Designing an antibody against a Bhargavaea DUF2188 domain-containing protein

Target sequence: MGKNIHVIPVDDRWGVKAEGESEPSQVVDTQEEAFEIGRELAKQERSELLIHGEDGQIRERNTYGKDPFPPRG

Starting antibody Fv: VH: EVQLVESGGGLVQPGRSLRLSCAASGFKFKYYLMHWVRQVPGKGLEWVSGIIGDSGRTGYVKSVKGRFTISRDNAKNSLYLQMNSLRAEDTALYYCVKNNGDVSSGGGFSSWGQGTLVTVSS VL: DIQMTQSPSTLSASVGDRVTITCRASQSIEDALAWYQQKPGKAPKFLIYKTSILNRGTPSRFSGSGDGTEFSLTISSLQPDDFATYYCLESLRAPFTFGQGTKVEIK

The two are predicted to dock like this:
Amino acid sequence: MGKNIHVIPVDDRWGVKAEGESEPSQVVDTQEEAFEIGRELAKQERSELLIHGEDGQIRERNTYGKDPFPPRG
Amino acid sequence: EVQLVESGGGLVQPGRSLRLSCAASGFKFKYYLMHWVRQVPGKGLEWVSGIIGDSGRTGYVKSVKGRFTISRDNAKNSLYLQMNSLRAEDTALYYCVKNNGDVSSGGGFSSWGQGTLVTVSS
Amino acid sequence: DIQMTQSPSTLSASVGDRVTITCRASQSIEDALAWYQQKPGKAPKFLIYKTSILNRGTPSRFSGSGDGTEFSLTISSLQPDDFATYYCLESLRAPFTFGQGTKVEIK
Repeated sequence: MGKNIHVIPVDDRWGVKAEGESEPSQVVDTQEEAFEIGRELAKQERSELLIHGEDGQIRERNTYGKDPFPPRG
Repeated sequence: EVQLVESGGGLVQPGRSLRLSCAASGFKFKYYLMHWVRQVPGKGLEWVSGIIGDSGRTGYVKSVKGRFTISRDNAKNSLYLQMNSLRAEDTALYYCVKNNGDVSSGGGFSSWGQGTLVTVSS
Repeated sequence: DIQMTQSPSTLSASVGDRVTITCRASQSIEDALAWYQQKPGKAPKFLIYKTSILNRGTPSRFSGSGDGTEFSLTISSLQPDDFATYYCLESLRAPFTFGQGTKVEIK
């Protein structure tokens, strides 16, 4: 079970930070870019993605887990 | 913030077809698993179908498999349910539902529309 | 397919009571159990997912627990706003199954 991932504002840019770390692992220009990076990390970790607004408050919490729609069999 | 608006419900005869639409806004639609859930007024909830965001894989409850087709148009932020060979037991309020993630066993149905009523009667 | 048995069907309680609703799965669904609240004429409201994770905005008096087949929703001190029908949902693998609902009503 992996760490939860946060998309946070960093000045006028956006950071991707694993929960428990002091600093973002990546800082990018837009929230959308940070969301895409964060989403892929949370999928790999099978964890939660917590998306903050510009005010720092959590606006969304997404969960990533196993595929509920496996191939026909 | 998140808005889901269903349309396309109505009164139809058994054996006929109906197409439901759901207009989504306030979130990045293509990254979320979407569902249709139905409820006979005054009764319980039944999951009908779901579709994964960017891969397009789908699931159905057995009673509709082969008759209903879920689809999405990510460019138009729209979810659809094509309902063929309708039966009286398909009569229900149909909700458009957003999951709180994509490939997501154990997720929550985080946002619901107000529903569109489908009545199948002679 | 997984059967979900929700109990009780109806529960009478007073404001301030501790209320517990249960759902039993016919086979293990791991932690893939969510809880919803529904009032007449309204869409269901998302409360809890993955057995015990509260949705943003769910009051802290709500809690969930479970062991993979037996699951509970507890309201620690019932409030007037909590009189409603509650549904569990399993979502490990499609098709997903709701419990039949528990109506919580005033005693």

The site includes a target helix (Q31 to K43), strand residues (E48 and R59 to T63) and a loop (Y64 to P70). Antibody residues are marked heavy-chain or light-chain and numbered sequentially along each chain; unmarked residues are the target's. All structures and binding effects here are computed, and none has been tested experimentally. Each mutant is made from and compared with the working design, the best so far.

Problem: Heavy-chain G59 grazes F69, heavy-chain D102 forms a salt bridge with R39, and light-chain R93 rests on P70. How is binding affected by heavy-chain G59Y/D102F with light-chain R93Q?

Solution: Very negatively, the prediction says. No reliable pose emerges, so contacts cannot explain the loss or single out a change.

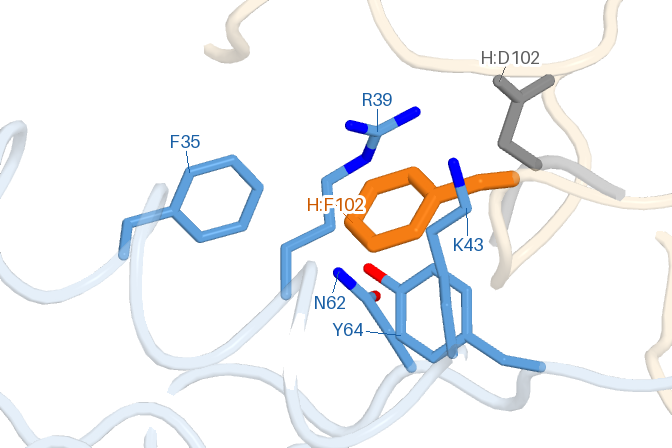
Heavy-chain D102F is overlaid on the earlier pose, with the old side chain gray, the new one orange and target residues, including R39 and K43, blue. Dashes in these pictures mark polar contacts in a single prediction; the description keeps to bonds found in a majority of the models.

Problem: Heavy-chain G59 lies near F69, and heavy-chain N100 pairs backbones with T63. Light-chain A94 pairs backbones with P68 and touches F69. Does heavy-chain G59N/N100H with light-chain A94S help or hurt?

Solution: It hurts predicted binding badly. The complex cannot be modelled with confidence, leaving the cause open.

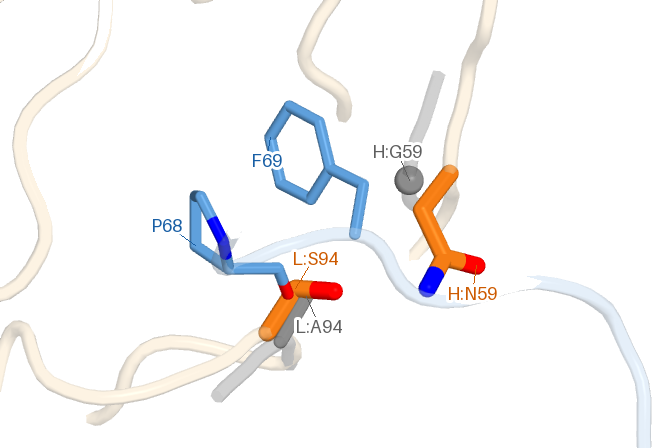
Light-chain A94S and heavy-chain G59N are overlaid on the earlier pose beside P68 and F69.

Problem: Heavy-chain G50, in CDR-H2, just brushes F69. Is G50Y likely to strengthen binding?

Solution: No, it is predicted to weaken it greatly. There is no dependable pose, but a ring may not fit where glycine had only a hydrogen.

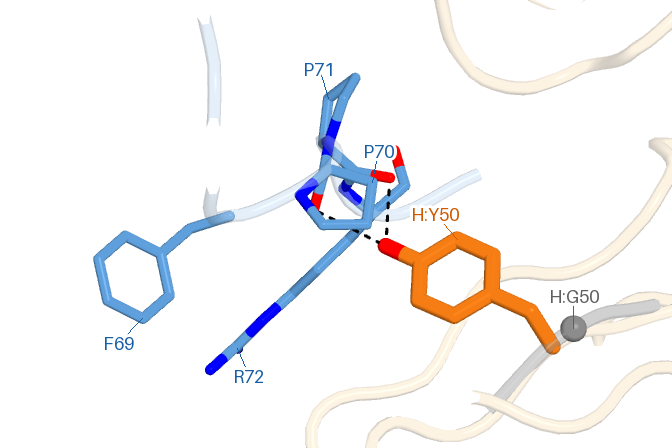
Heavy-chain G50Y is shown with F69 through R72.

Problem: Heavy-chain I51 also has marginal contact with F69. How is the thermodynamic favourability of binding affected by I51Y?

Solution: It goes down sharply in the prediction. The pose is uncertain; perhaps the larger side chain distorts CDR-H2.

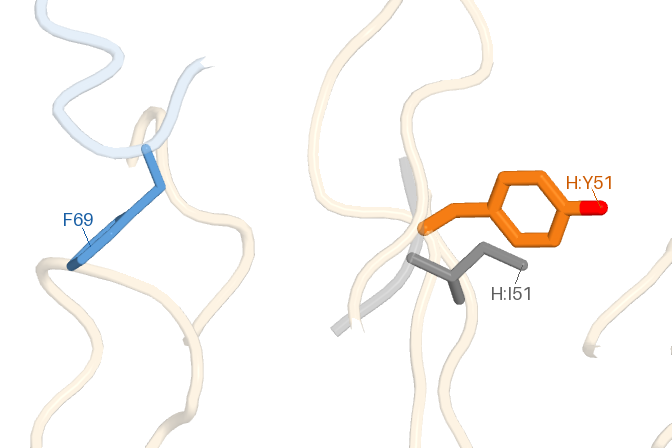
Heavy-chain I51Y is shown with F69.

Problem: Heavy-chain L33 sits against F69, and light-chain R93 against P70. Light-chain R56 leans on R59 and hydrogen-bonds to the I58 and R59 backbone. Assess whether heavy-chain L33V with light-chain R56Y/R93K damages binding.

Solution: It does; predicted binding suffers. Valine retains F69, tyrosine meets I58 without the hydrogen bonds, and lysine only grazes P68. Heavy-chain V103 loses its backbone bond to G65. These losses may outweigh new salt bridges to E60 and K43, though no change is isolated.

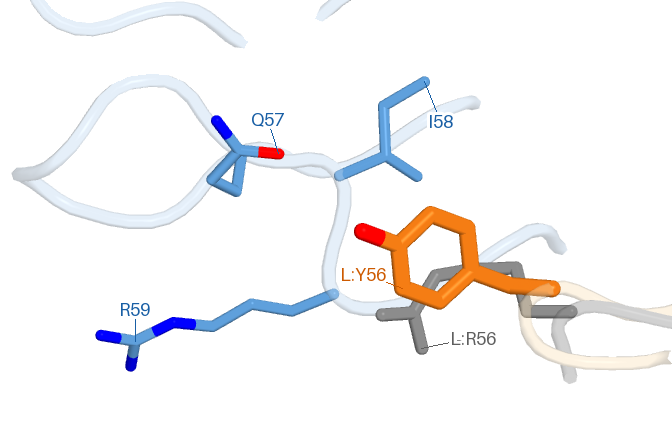
Light-chain R56Y appears with Q57, I58 and R59.

Problem: Heavy-chain D102, in CDR-H3, pairs its negative charge with R39. Is the D102T mutant worth pursuing for binding?

Solution: No, it is predicted to bind worse. Threonine touches R39 and Y64 but cannot form a salt bridge, which probably matters. Nearby, heavy-chain V103 loses its bond to G65, and heavy-chain S104 its packing against T63.

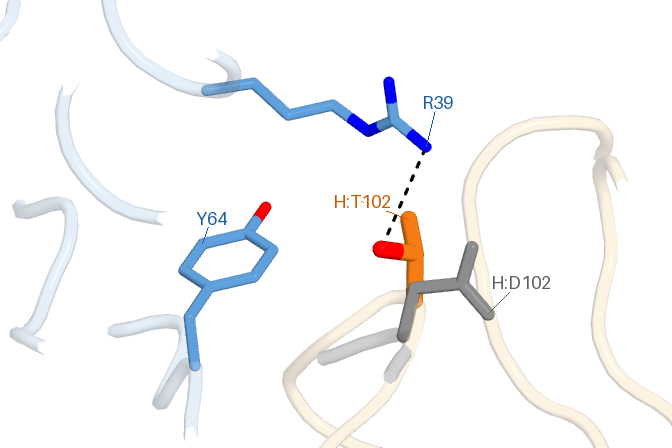
Heavy-chain D102T appears with R39 and Y64.

Problem: Heavy-chain G101, in CDR-H3, skims N62 and T63. How is binding affected by G101Y?

Solution: Negatively, by a large predicted margin. No trustworthy pose results. The loop may need glycine's small size or flexibility to lie along the target strand.

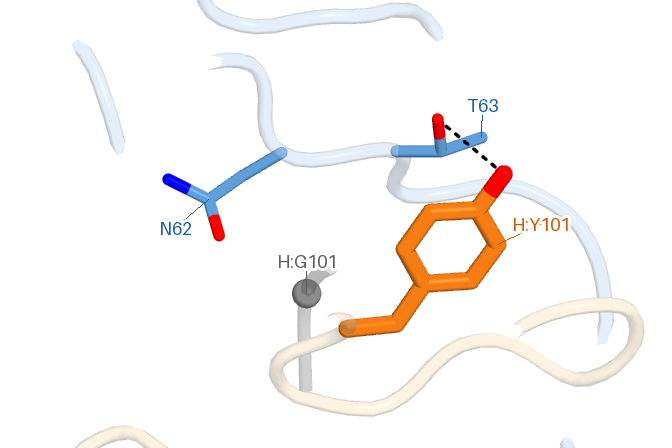
Heavy-chain G101Y is drawn with N62 and T63.

Problem: Heavy-chain S105 lies against K66 and binds its backbone through both backbone and hydroxyl. Heavy-chain G101 skims N62 and T63, and light-chain R93 touches P70. Does heavy-chain G101Q/S105Y with light-chain R93V help or hurt?

Solution: It hurts computed binding. That fits a need for the glycine, but with simultaneous changes and an uncertain pose, the cause is unresolved.

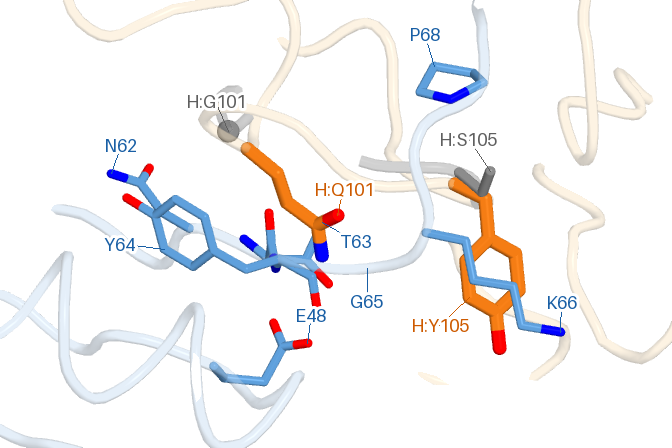
Heavy-chain G101Q/S105Y is overlaid on the earlier pose near N62, T63 and K66.

Problem: Heavy-chain K28, in CDR-H1, rests against E32 and F35 on the target helix. Is K28F likely to strengthen binding?

Solution: Yes, likely: predicted binding improves, and this becomes the working design. Phenylalanine keeps those contacts and adds Q31. Heavy-chain Y32 gains packing against F35 and E60, and heavy-chain K98 a salt bridge with E60. A rigid, nonpolar ring probably suits the surface around F35 better than flexible, charged lysine.

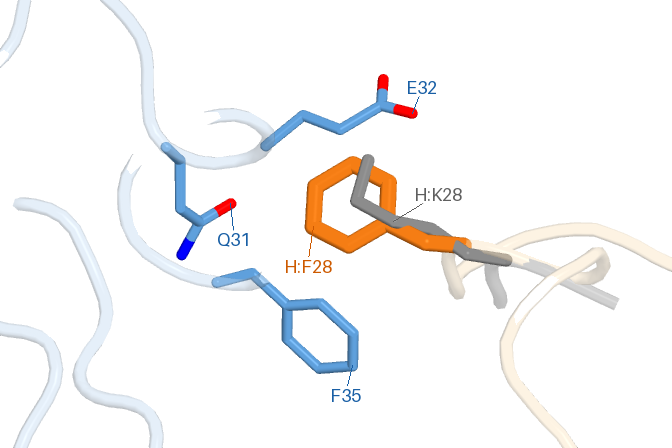
Heavy-chain K28F is drawn with Q31, E32 and F35.

Problem: Heavy-chain D54 now forms salt bridges with R39 and K43, heavy-chain T58 grazes F69, and heavy-chain S104 hydrogen-bonds to the T63 backbone. How is the thermodynamic favourability of binding affected by heavy-chain D54A/T58N/S104L?

Solution: It is computed to go down steeply. Alanine makes no lasting contact, asparagine still grazes F69, and leucine trades the T63 bond for packing. The heavy-chain S105 hydroxyl also releases K66. Lost polar interactions are a plausible cause, but their shares cannot be separated.

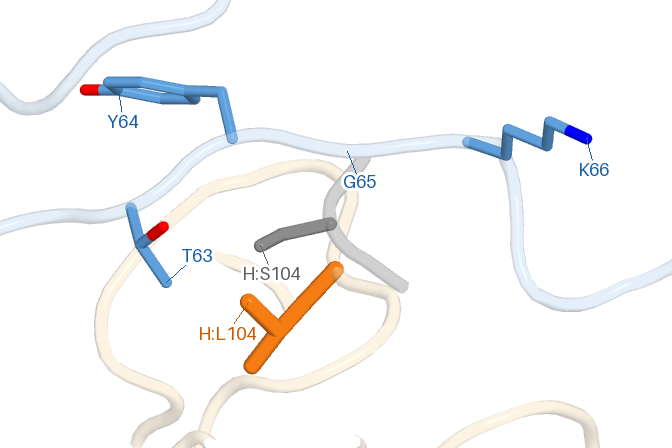
Heavy-chain S104L is shown with T63 through K66.

Problem: Heavy-chain L33 touches F69. Light-chain Y49 lies against E48 and T63 and hydrogen-bonds to E48, while light-chain R56 touches R59 and bonds to the I58 backbone. Assess whether heavy-chain L33P with light-chain Y49D/R56G damages binding.

Solution: It does; predicted binding suffers severely. None of the new residues holds a steady target contact. Removing support from both the target's strands and its loop probably explains this, and aspartate may also repel E48.

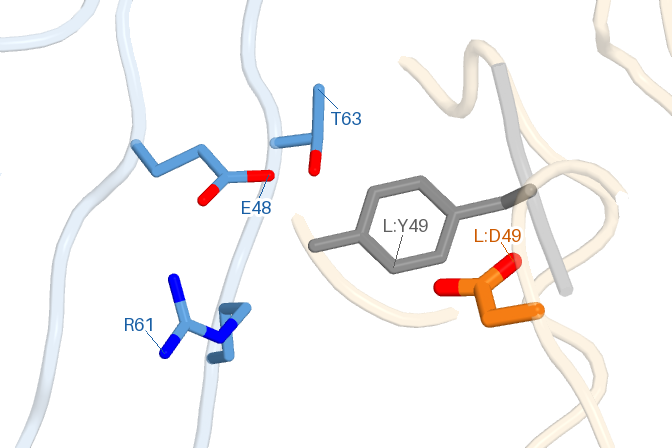
Light-chain Y49D is shown with E48, R61 and T63.

Problem: Light-chain Y49, a framework residue, contacts E48 and T63, with its hydroxyl bonded to E48. Is the Y49F mutant worth pursuing for binding?

Solution: No, it is expected to bind worse. The ring now lies against R61. Light-chain K50 gains a salt bridge with E48 and heavy-chain N100 a bond to the R61 backbone, apparently without compensating. Since only the hydroxyl is removed, that group likely anchors the ring at E48.

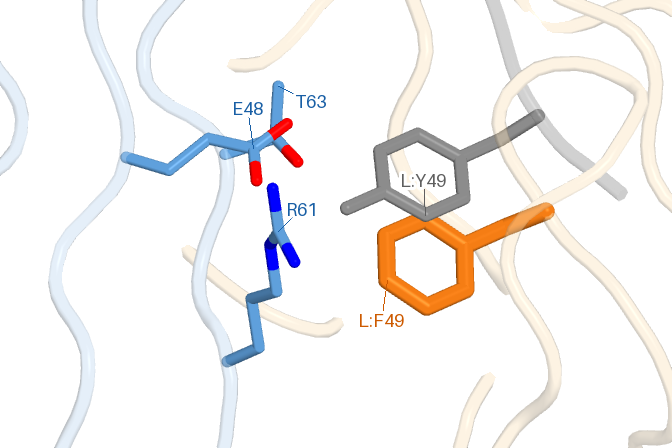
Light-chain Y49F appears with E48, R61 and T63.

Problem: Heavy-chain D102 still has its salt bridge with R39. How is binding affected by D102Y?

Solution: Negatively, and the predicted loss is large. Tyrosine spreads across R39, K43 and Y64, while heavy-chain D54 loses its bridge to K43. Together with the threonine and phenylalanine mutants, this suggests that a compact negative charge suits this basic patch better than extra surface contact.

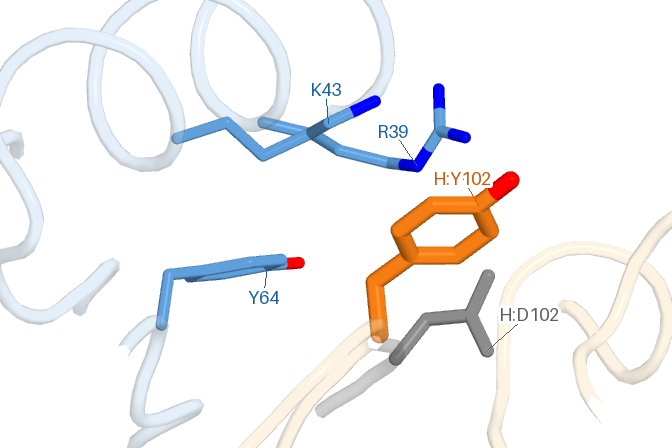
Heavy-chain D102Y appears with R39, K43 and Y64.

Problem: Heavy-chain S105 holds K66 through packing, backbone pairing and a side-chain hydrogen bond. Does S105K help or hurt?

Solution: It hurts, according to the prediction. Only the backbone pairing survives, and light-chain R93 loses contact with P68. Lysine lacks the short hydroxyl that reaches the target backbone, and its charge may be unwelcome beside K66.

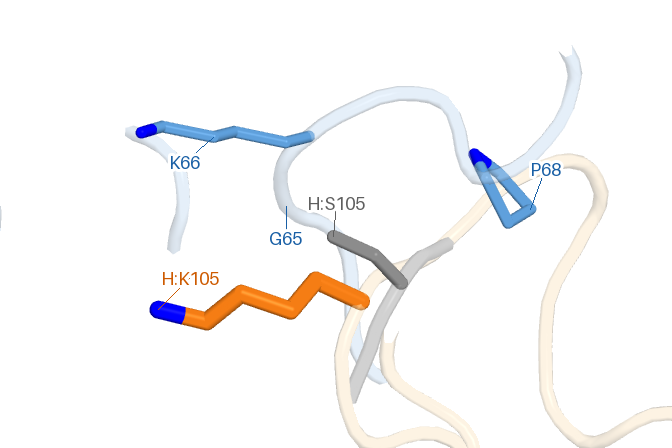
Heavy-chain S105K is drawn with G65, K66 and P68.

Problem: Heavy-chain S55 has no lasting target contact, heavy-chain V103 touches D67, and light-chain R93 currently touches P68. Is heavy-chain S55T/V103Y with light-chain R93D likely to strengthen binding?

Solution: Yes, likely: computed binding improves, and all three changes enter the working design. Tyrosine keeps D67, reaches K43 and restores backbone pairing with G65. Threonine stays clear of the target, and aspartate only skims its loop. Hydrogen bonds to P70 and N62 appear as others to T63 and K66 vanish. Tyrosine's reach may help, but it is not tested alone.

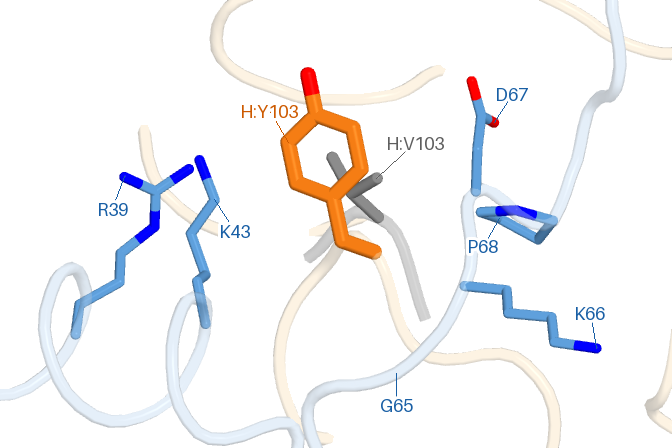
Heavy-chain V103Y is drawn with target residues including K43, G65 and D67.

Problem: Heavy-chain N100, in CDR-H3, pairs backbones with T63. How is the thermodynamic favourability of binding affected by N100Q?

Solution: It goes up in the prediction, and the change is kept. Glutamine preserves the pairing and adds a hydrogen bond to the R61 backbone, plausibly helped by its extra methylene. Heavy-chain S104 and light-chain Y49 and K50 gain contacts with T63, although the recently gained bonds to P70 and N62 disappear.

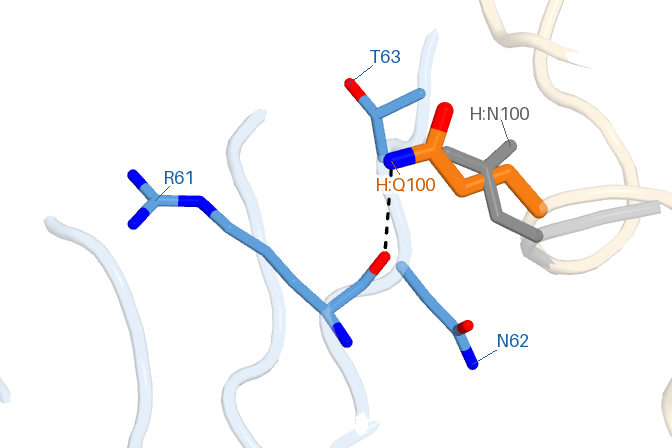
Heavy-chain N100Q is shown with R61, N62 and T63.

Problem: Heavy-chain T58 grazes F69, and heavy-chain N99 has no stable target contact. Light-chain A94 touches F69 and pairs backbones with P68. Assess whether heavy-chain T58D/N99Q with light-chain A94L damages binding.

Solution: It doesn't; predicted binding improves, and the working design takes all three. Each position keeps its contact pattern. The heavy-chain S105 hydroxyl regains K66, but heavy-chain D54 loses its bridge to R39, and F69 loses packing from heavy-chain W47 and a hydrogen bond from heavy-chain R57. Leucine may cover F69 more fully, though the contacts do not clearly explain the gain.

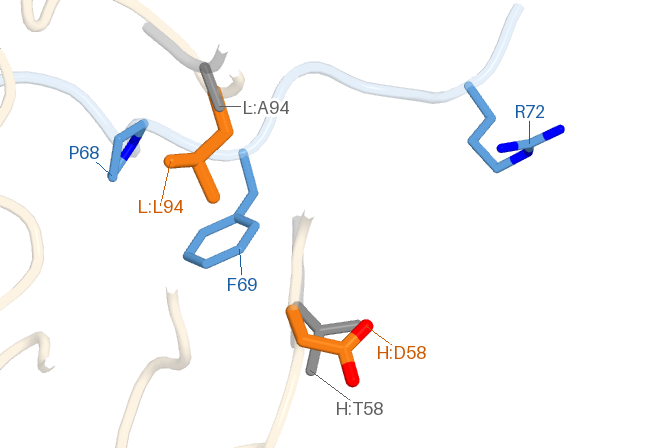
Light-chain A94L and heavy-chain T58D appear with P68, F69 and R72.

Problem: Light-chain F96, in CDR-L3, rests on P68. Is the F96Q mutant worth pursuing for binding?

Solution: No, it is predicted to bind much worse. Glutamine disengages from the target, heavy-chain L33 and I52 lose F69, and heavy-chain R57 loses its salt bridge with D67. Aromatic rings pack well against proline, and this one probably positions the target loop for its other partners.

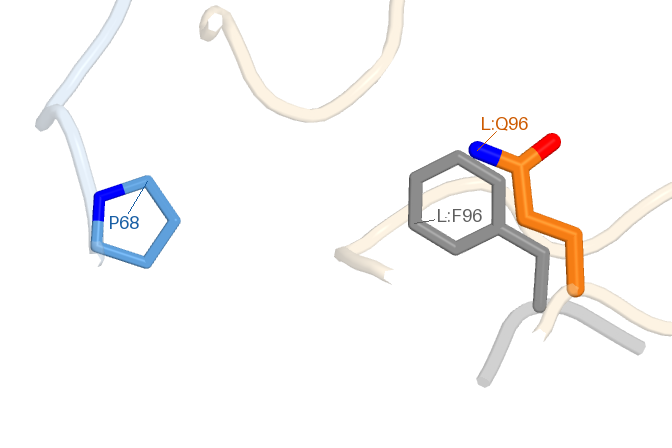
Light-chain F96Q is shown with P68.

The best design carries heavy-chain K28F/S55T/T58D/N99Q/N100Q/V103Y and light-chain R93D/A94L. Its interface is modelled with confidence, and its predicted binding is far better than the start's.

Final sequence: VH: EVQLVESGGGLVQPGRSLRLSCAASGFFFKYYLMHWVRQVPGKGLEWVSGIIGDTGRDGYVKSVKGRFTISRDNAKNSLYLQMNSLRAEDTALYYCVKQQGDYSSGGGFSSWGQGTLVTVSS VL: DIQMTQSPSTLSASVGDRVTITCRASQSIEDALAWYQQKPGKAPKFLIYKTSILNRGTPSRFSGSGDGTEFSLTISSLQPDDFATYYCLESLDLPFTFGQGTKVEIK

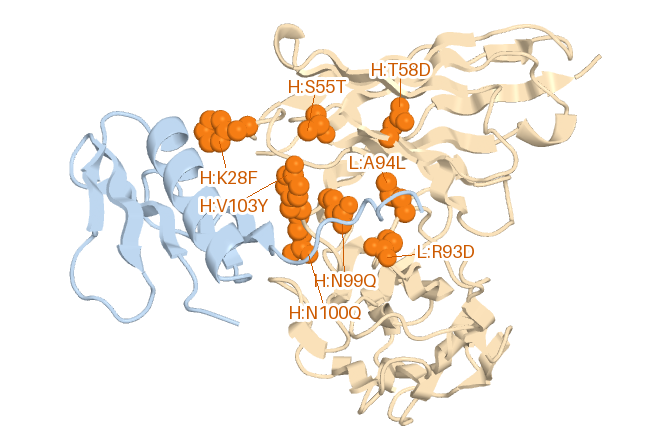
The final complex shows the target in pale blue and the antibody in pale orange, with side chains that differ from the start as orange spheres.

What does this target want? On its helix, the predictions favour an aromatic ring at heavy-chain 28 against F35, alongside heavy-chain Y31 and Y32, and a small acidic side chain at heavy-chain 102 facing R39. Along its strands, they favour well-placed hydrogen bonds: glutamine at heavy-chain 100 for the R61 backbone, and tyrosine at light-chain 49 for E48.

At the target loop, the predictions favour serine at heavy-chain 105 beside K66 and nonpolar cover for P68 and F69, supplied by light-chain F96 and heavy-chain L33 and I52. Heavy-chain Y103 and light-chain L94 also fit here, though their support comes only from combined changes.

The predictions argue against bulky replacements for heavy-chain G50, I51 and G101, even though these hardly meet the target. They also disfavour trading the charge at heavy-chain 102 for packing, removing the hydroxyl at light-chain 49, placing lysine at heavy-chain 105, or swapping the ring at light-chain 96 for a polar side chain.